Interviewer: A tryptophan sits just before the end of the target's chain, at one edge of the site. The target is a prophage protein, or perhaps one domain of it, with this sequence: MKDLTLKFADRADFSAFMESIGYYDDESMQGDILIDVIGNVYKETGELTEDGEPVCVKEDGYFVNVRIINDAKKSSIFDKYAIVVEHQLRGWM

The binder is a nanobody, numbered sequentially rather than by an antibody scheme, and it starts as: QVQLQESGGGLVQAGDSLRLSCAASGRGFRLYSMGWFRQAPGKEREFVAGINSIDGSTHYADFVKGRFTISRDNVKNTVYLQMNSLKPEDTAVYYCAATLSRIDLNREELYEYWGQGTQVTVSS

Modelled complex:
């Protein structure tokens, strides 16, 4: 079992990639590779608005978590998009 | 990948019940978490209910207060919203939507596919 964080340019980039690997037509692949779209990620700047709310900025990219159930060898199809994260954006719960 | 079509809307009296349906066609319905949103005139579209693609867990907006129930039938590729004890403030266009997100089902921007909506009008 291997967990990856992927970064795409935008939703269209993600959609085109998933279509290119035939994900939606392959039930075996769907069972071996679980998708959780995070989407846009926002980071606090450390500043506050006049109302005391945190000021946030959008991180560049469109983010997707992937869980590969069986085999790290399948992770290579994601190499172009995989990133190293210091903190997991969210868990598989 | 999927096309969504809502049905079952109409004009009802306060206190009545109504069941909305959302028929899905296309590939991979079972992969998608499904959500219902609504938009009243002059207001922003808001989350109503969502159902997870994997474990079928459900999530509701606070205003629902147990009055609505979301369910899905993966054989018929259909999602339902059972709406009980309807109030005039429930008057809105109701939209069905699909996302590959597994958690944050109330985040409208995560939903990739949307139906055209069905009108629900509740008179007092």

How do they meet?

Designer: The structures are models and the binding outcomes are predictions drawn from them, not measurements. The binder's CDR1 loop lies against the target's helical residues around Tyr24. Its CDR3 loop runs along the strand from Ile35 to Gly39 and reaches Arg90 and that tryptophan, Trp92.

Interviewer: In the model, does phenylalanine in place of the binder's Leu100 tighten or loosen the complex?

Designer: It loosens it. This CDR3 leucine rests against the target's Phe14, Ile35 and Val37, and the mutant has no reliable pose. Phenylalanine is also hydrophobic, so its larger, rigid ring is the likely problem.

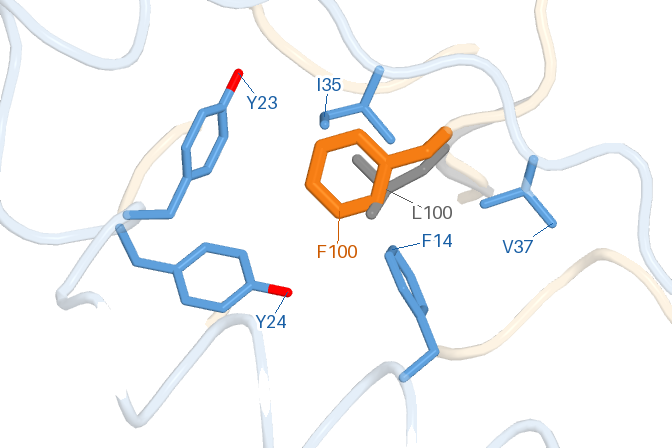
Phenylalanine in place of Leu100 near the target's Phe14, Ile35 and Val37, with the old side chain gray, the new one orange and target residues blue. Each close-up shows one of several predicted models, with close polar atoms joined by dashes; the text goes by what most predictions agree on, which may be fewer bonds.

Interviewer: Is predicted binding worse or better with histidine in place of Arg27 and glutamate in place of Leu31, both in CDR1?

Designer: Far worse, with no convincing placement. Arg27 forms salt bridges with the target's Glu19 and Asp25, while Leu31 lies against Tyr23, Tyr24 and Gln30. Histidine is shorter and mostly neutral, and glutamate brings charge to an aromatic surface. Either could be responsible.

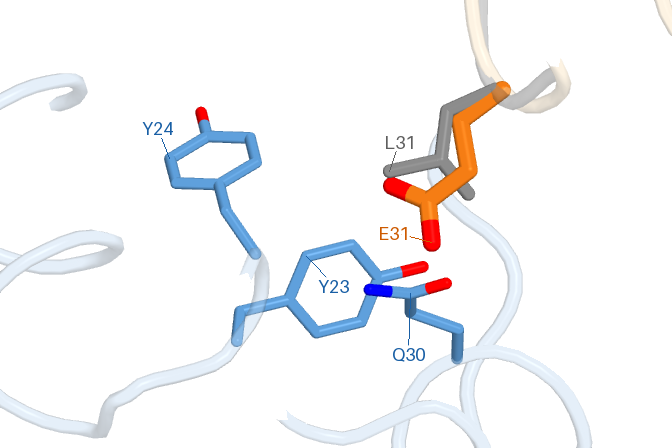
Glutamate in place of Leu31, laid onto the earlier design's pose, beside the target's Tyr23, Tyr24 and Gln30.

Interviewer: What do lysine in place of Arg27 and lysine in place of Arg107 do to predicted binding?

Designer: They leave it about the same. Lys27 keeps the salt bridge to the target's Asp25 but loses Glu19 and Tyr24. In CDR3, Arg107 hydrogen-bonds to the backbone of the target's Ile38 and Asn40, whereas Lys107 makes no lasting contact. Withdrawing a positive charge from near the target's Arg90 may offset those losses. The starting design remains the running best.

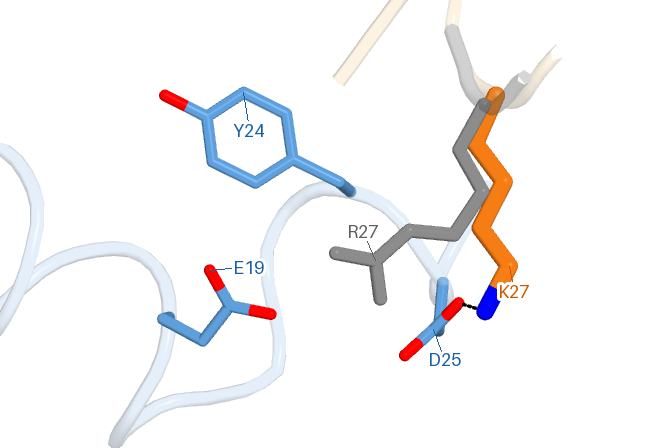
Lysine in place of Arg27, with the target's Glu19, Tyr24 and Asp25.

Interviewer: A colleague expects poorer binding with tyrosine in place of Leu100. Does the model agree?

Designer: Yes, it predicts much poorer binding and finds no dependable pose. Tyrosine brings a ring to the target's Phe14, Ile35 and Val37, plus a hydroxyl that probably lacks a partner there.

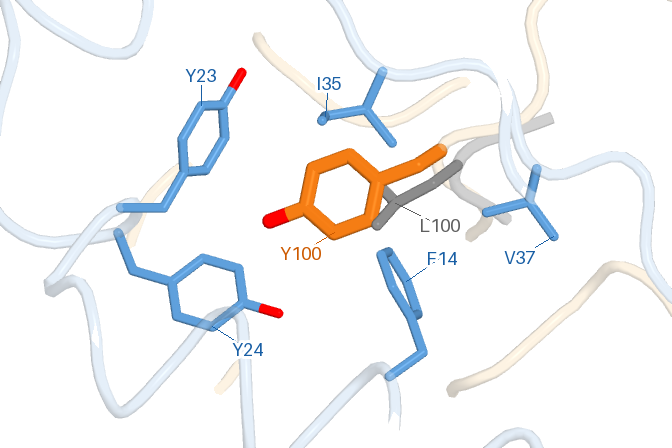
Tyrosine in place of Leu100, among the target's Phe14, Tyr24, Ile35 and Val37.

Interviewer: Do leucine in place of Ser101 and aspartate in place of Glu109 sacrifice predicted strength?

Designer: Yes, a great deal, and the pose becomes uncertain. Ser101 hydrogen-bonds to the target's Arg90 and the backbone of Val37, which leucine's side chain cannot do. Glu109 binds the target's Arg11 through its backbone, which aspartate retains. I suspect the leucine, though the swaps aren't separated.

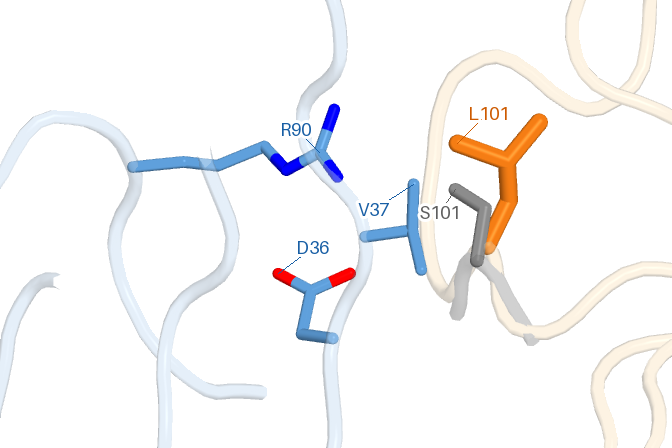
Leucine in place of Ser101, near the target's Asp36, Val37 and Arg90.

Interviewer: Does proline in place of Ile103 tighten or loosen the modelled complex?

Designer: It loosens it, leaving no trustworthy pose. Ile103 leans on the target's Arg90. Proline offers less reach and restricts the backbone, which may distort this part of CDR3.

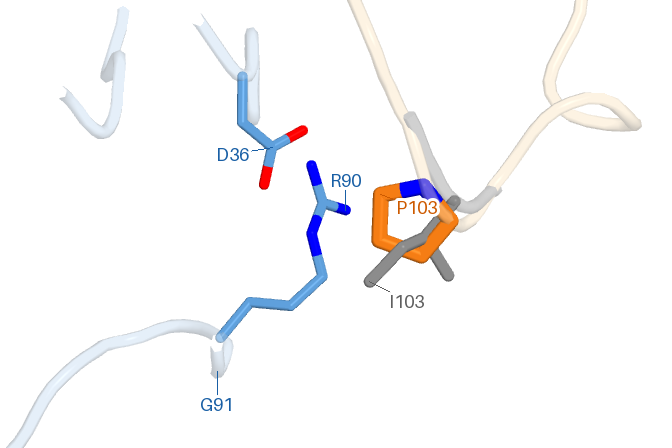
Proline in place of Ile103, beside the target's Asp36, Arg90 and Gly91.

Interviewer: Is predicted binding worse or better with lysine in place of Arg27 and glutamine in place of Leu110?

Designer: Worse, and the model cannot settle on a pose. Leu110 only grazes the target's Val37, Ile38 and Gly39. Since Lys27 is tolerated in the double lysine mutant, suspicion falls on the polar glutamine. The leucine may help support CDR3, but its contacts say little.

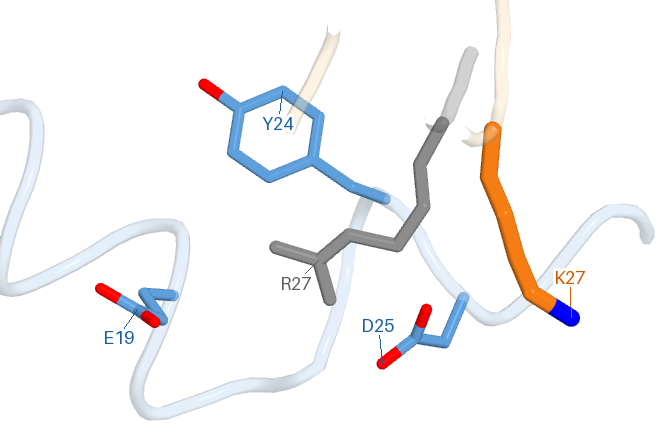
Lysine in place of Arg27, shown against the target's Glu19, Tyr24 and Asp25.

Interviewer: What follows from phenylalanine in place of Tyr32 and leucine in place of Glu112?

Designer: Predicted binding becomes stronger. In CDR1, Tyr32 hardly reaches the target's Tyr24, whereas Phe32 sits against it. In CDR3, Leu112 gives up glutamate's hydrogen bond to the target's Ser15, stays against Arg11 and adds Phe14. Nearby, the binder's Glu109 gains the target's Asn40 and Tyr62, although Ser101 loses its bond to Arg90. Better hydrophobic packing plausibly explains the gain, but neither swap can be credited alone. Both enter the running best.

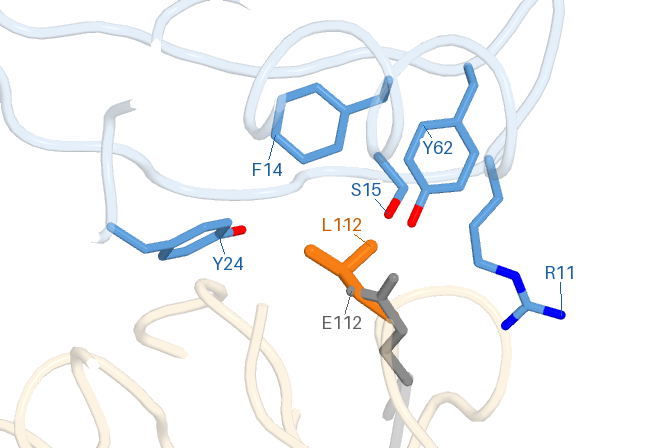
Leucine in place of Glu112, with the target's Arg11, Phe14 and Ser15.

Interviewer: My colleague thinks valine in place of Ile103 binds more poorly than the running best. Your opinion?

Designer: Predicted binding is comparable. Valine still rests on the target's Arg90, so isoleucine's extra carbon apparently adds little. The running best keeps Ile103.

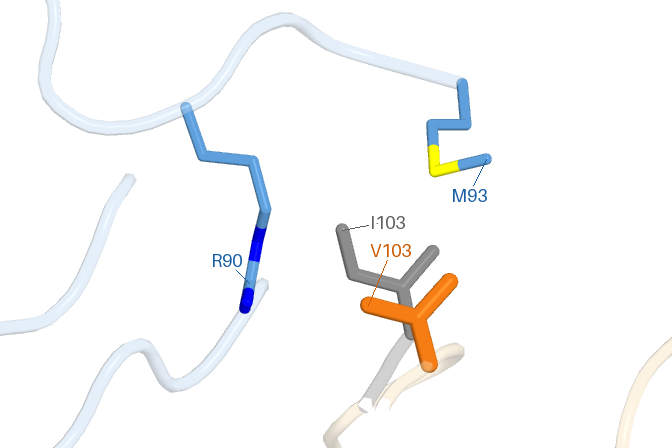
Valine in place of Ile103, near the target's Arg90 and Met93.

Interviewer: Do histidine in place of Phe32 and tyrosine in place of Ser101 cost binding strength in the model?

Designer: Yes, heavily, and no credible pose emerges. Histidine is a more polar partner for the target's Tyr24. Tyrosine puts a large ring where serine fits closely against Val37 and bonds to its backbone. Crowding seems likely, but both swaps may contribute.

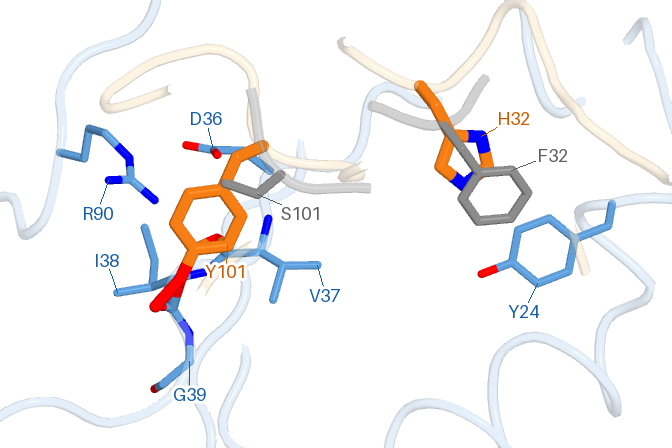
Tyrosine in place of Ser101 and histidine in place of Phe32, with the target's Tyr24, Asp36, Val37 and Arg90.

Interviewer: Does asparagine in place of Leu100 tighten or loosen the predicted complex?

Designer: It loosens it greatly, with no reliable pose. Leu100 now nestles against the target's Phe14, Tyr24 and Ile35. Asparagine is similar in size but polar, which suggests that this pocket needs hydrophobicity as well as fit.

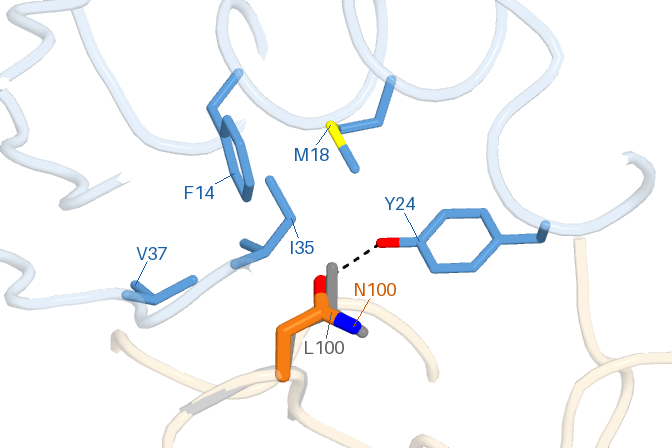
Asparagine in place of Leu100, among the target's Phe14, Met18, Tyr24 and Ile35.

Interviewer: Is modelled binding worse or better with leucine in place of Arg102?

Designer: Worse. The backbone hydrogen bond to the target's Asp36 survives, and the binder's Ser101 gains a bond to that residue. But arginine's packing against Asp36 and Trp92 disappears. A long, positive side chain probably suits an acid beside an aromatic ring better than leucine does.

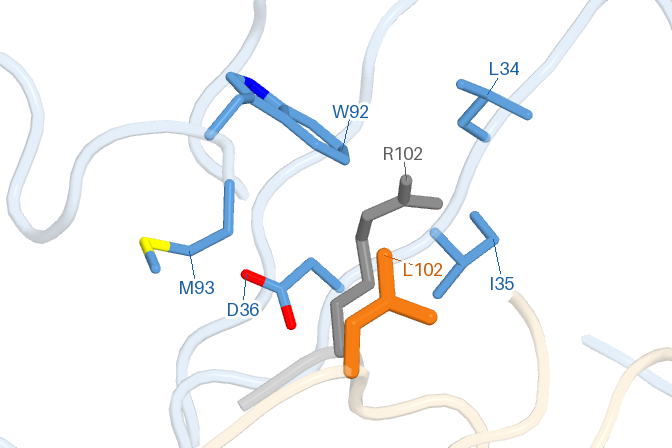
Leucine in place of Arg102, beside the target's Ile35, Asp36 and Trp92.

Interviewer: What consequence do valine in place of Ser101 and aspartate in place of Ile103 have?

Designer: Predicted binding weakens. Val101 still touches the target's Val37 but cannot hydrogen-bond to its backbone. Asp103 lies against Arg90 without forming a salt bridge. The lost bond may matter, although this mutant cannot apportion the blame.

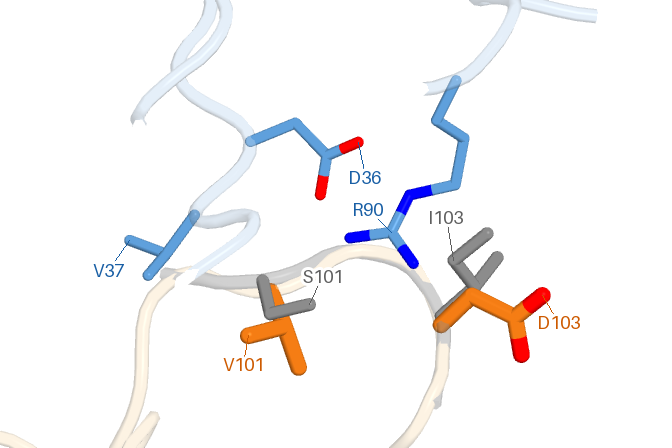
Valine in place of Ser101 and aspartate in place of Ile103, with the target's Asp36, Val37 and Arg90.

Interviewer: Is my colleague right to expect poorer binding with proline in place of Leu100?

Designer: Yes, the prediction is far poorer, with no convincing pose. Proline probably cannot fill the space between the target's Phe14, Tyr24 and Ile35. It also removes a backbone NH and constrains the loop.

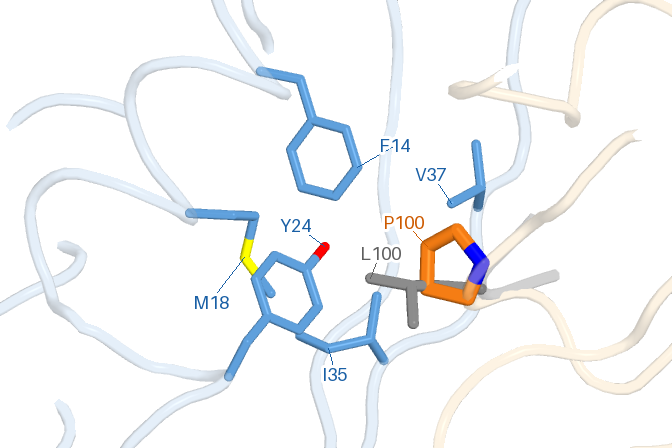
Proline in place of Leu100, near the target's Phe14, Tyr24, Ile35 and Val37.

Interviewer: Do valine in place of Arg30 and threonine in place of Glu109 sacrifice predicted strength?

Designer: Yes, they do. Neither residue at CDR1 position 30 holds a steady contact. Thr109 keeps the backbone bond to the target's Tyr62, touches Gly39 and adds hydrogen bonds to Asn40. However, the backbone bonds from binder positions 108 and 109 to the target's Arg11 vanish, as does Tyr113's packing on the target's Tyr24. Those losses may outweigh the gains, though the responsible swap is unclear.

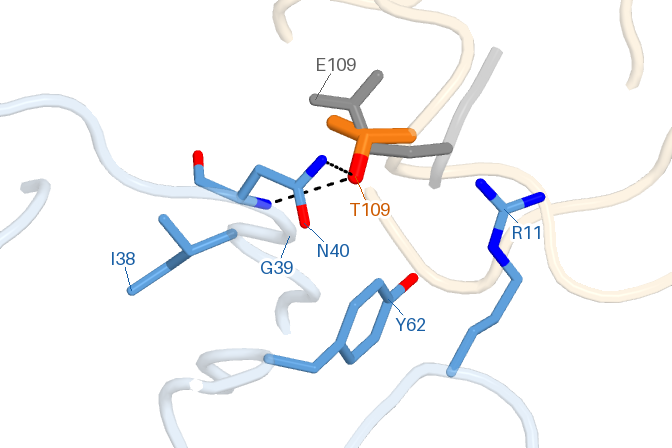
Threonine in place of Glu109, with the target's Arg11, Gly39, Asn40 and Tyr62.

Interviewer: In the model, does threonine in place of Asn52 tighten or loosen the complex?

Designer: It tightens it greatly. Neither residue at this CDR2 position makes steady contact with the target, so direct contacts don't explain it. Elsewhere, the binder's Leu100 gains a backbone-to-backbone hydrogen bond with the target's Val37, while Leu110 leaves Ile38. Threonine may help position CDR3 indirectly. It joins the running best.

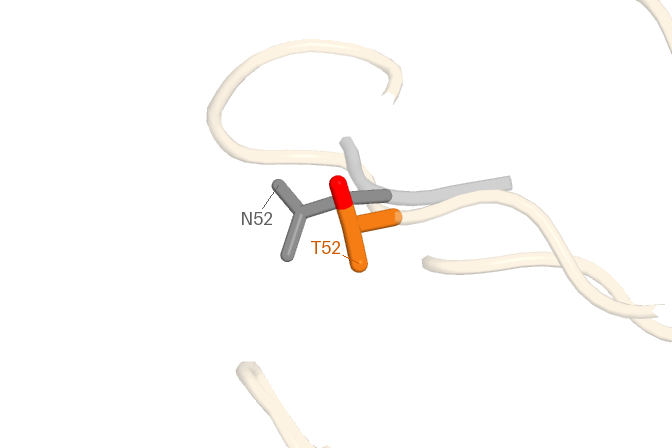
Threonine in place of Asn52, with no target residue close enough to be drawn.

Interviewer: Is predicted binding worse or better with tyrosine in place of Ile103?

Designer: Better. Isoleucine touches only the target's Arg90. Tyrosine spreads across Asp36, Arg90 and Met93 and hydrogen-bonds to the backbone of Met93, while the binder's Arg102 gains packing on Ile35. The ring and hydroxyl seem to reach surface that isoleucine and valine leave unused. This swap is kept.

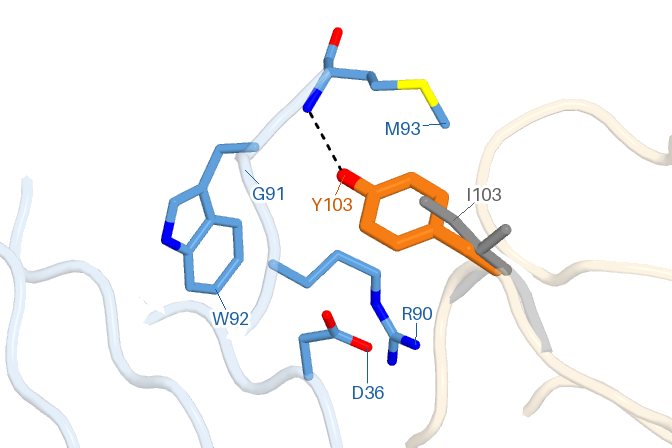
Tyrosine in place of Ile103, beside the target's Asp36, Arg90, Trp92 and Met93.

Interviewer: Which design comes out best overall?

Designer: The one carrying Phe32, Thr52, Tyr103 and Leu112. It has a confidently modelled interface and far better predicted binding than the start. Its sequence is: QVQLQESGGGLVQAGDSLRLSCAASGRGFRLFSMGWFRQAPGKEREFVAGITSIDGSTHYADFVKGRFTISRDNVKNTVYLQMNSLKPEDTAVYYCAATLSRYDLNREELYLYWGQGTQVTVSS

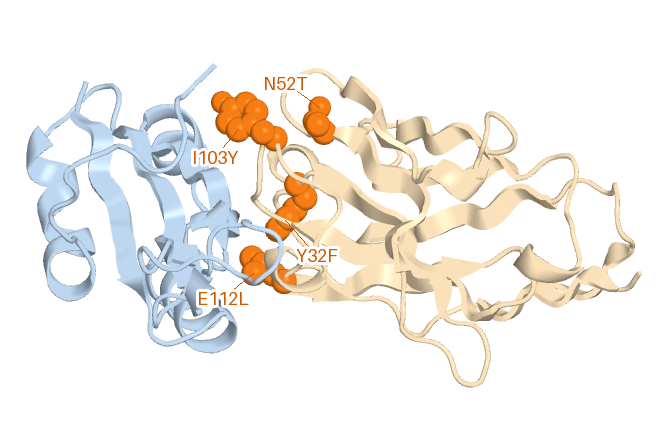
The whole final complex, with the target pale blue, the binder pale orange and the side chains that differ from the start as orange spheres.

Interviewer: So what does this target want from a binder?

Designer: The predictions favor a CDR3 that follows the target's strand, with Leu100 against Phe14, Tyr24 and Ile35, a small hydroxyl at 101 for the backbone of Val37, and Arg102 against Asp36 and Trp92. They favor tyrosine at 103 reaching Met93, beside the Asp104 salt bridge to the target's Arg90, and threonine at 52, away from the interface.

On the helical side, they favor the hydrophobic pair Phe32 and Leu112, against the target's Tyr24 and Phe14 respectively. The best design also keeps Leu31 by the target's Tyr23 and a positive residue at 27 facing Asp25.

They argue against aromatic, polar or proline replacements for Leu100, leucine at 102 and proline at 103. Larger side chains at 101 and polar ones at 31, 32 or 110 also look risky, though that evidence comes only from paired swaps.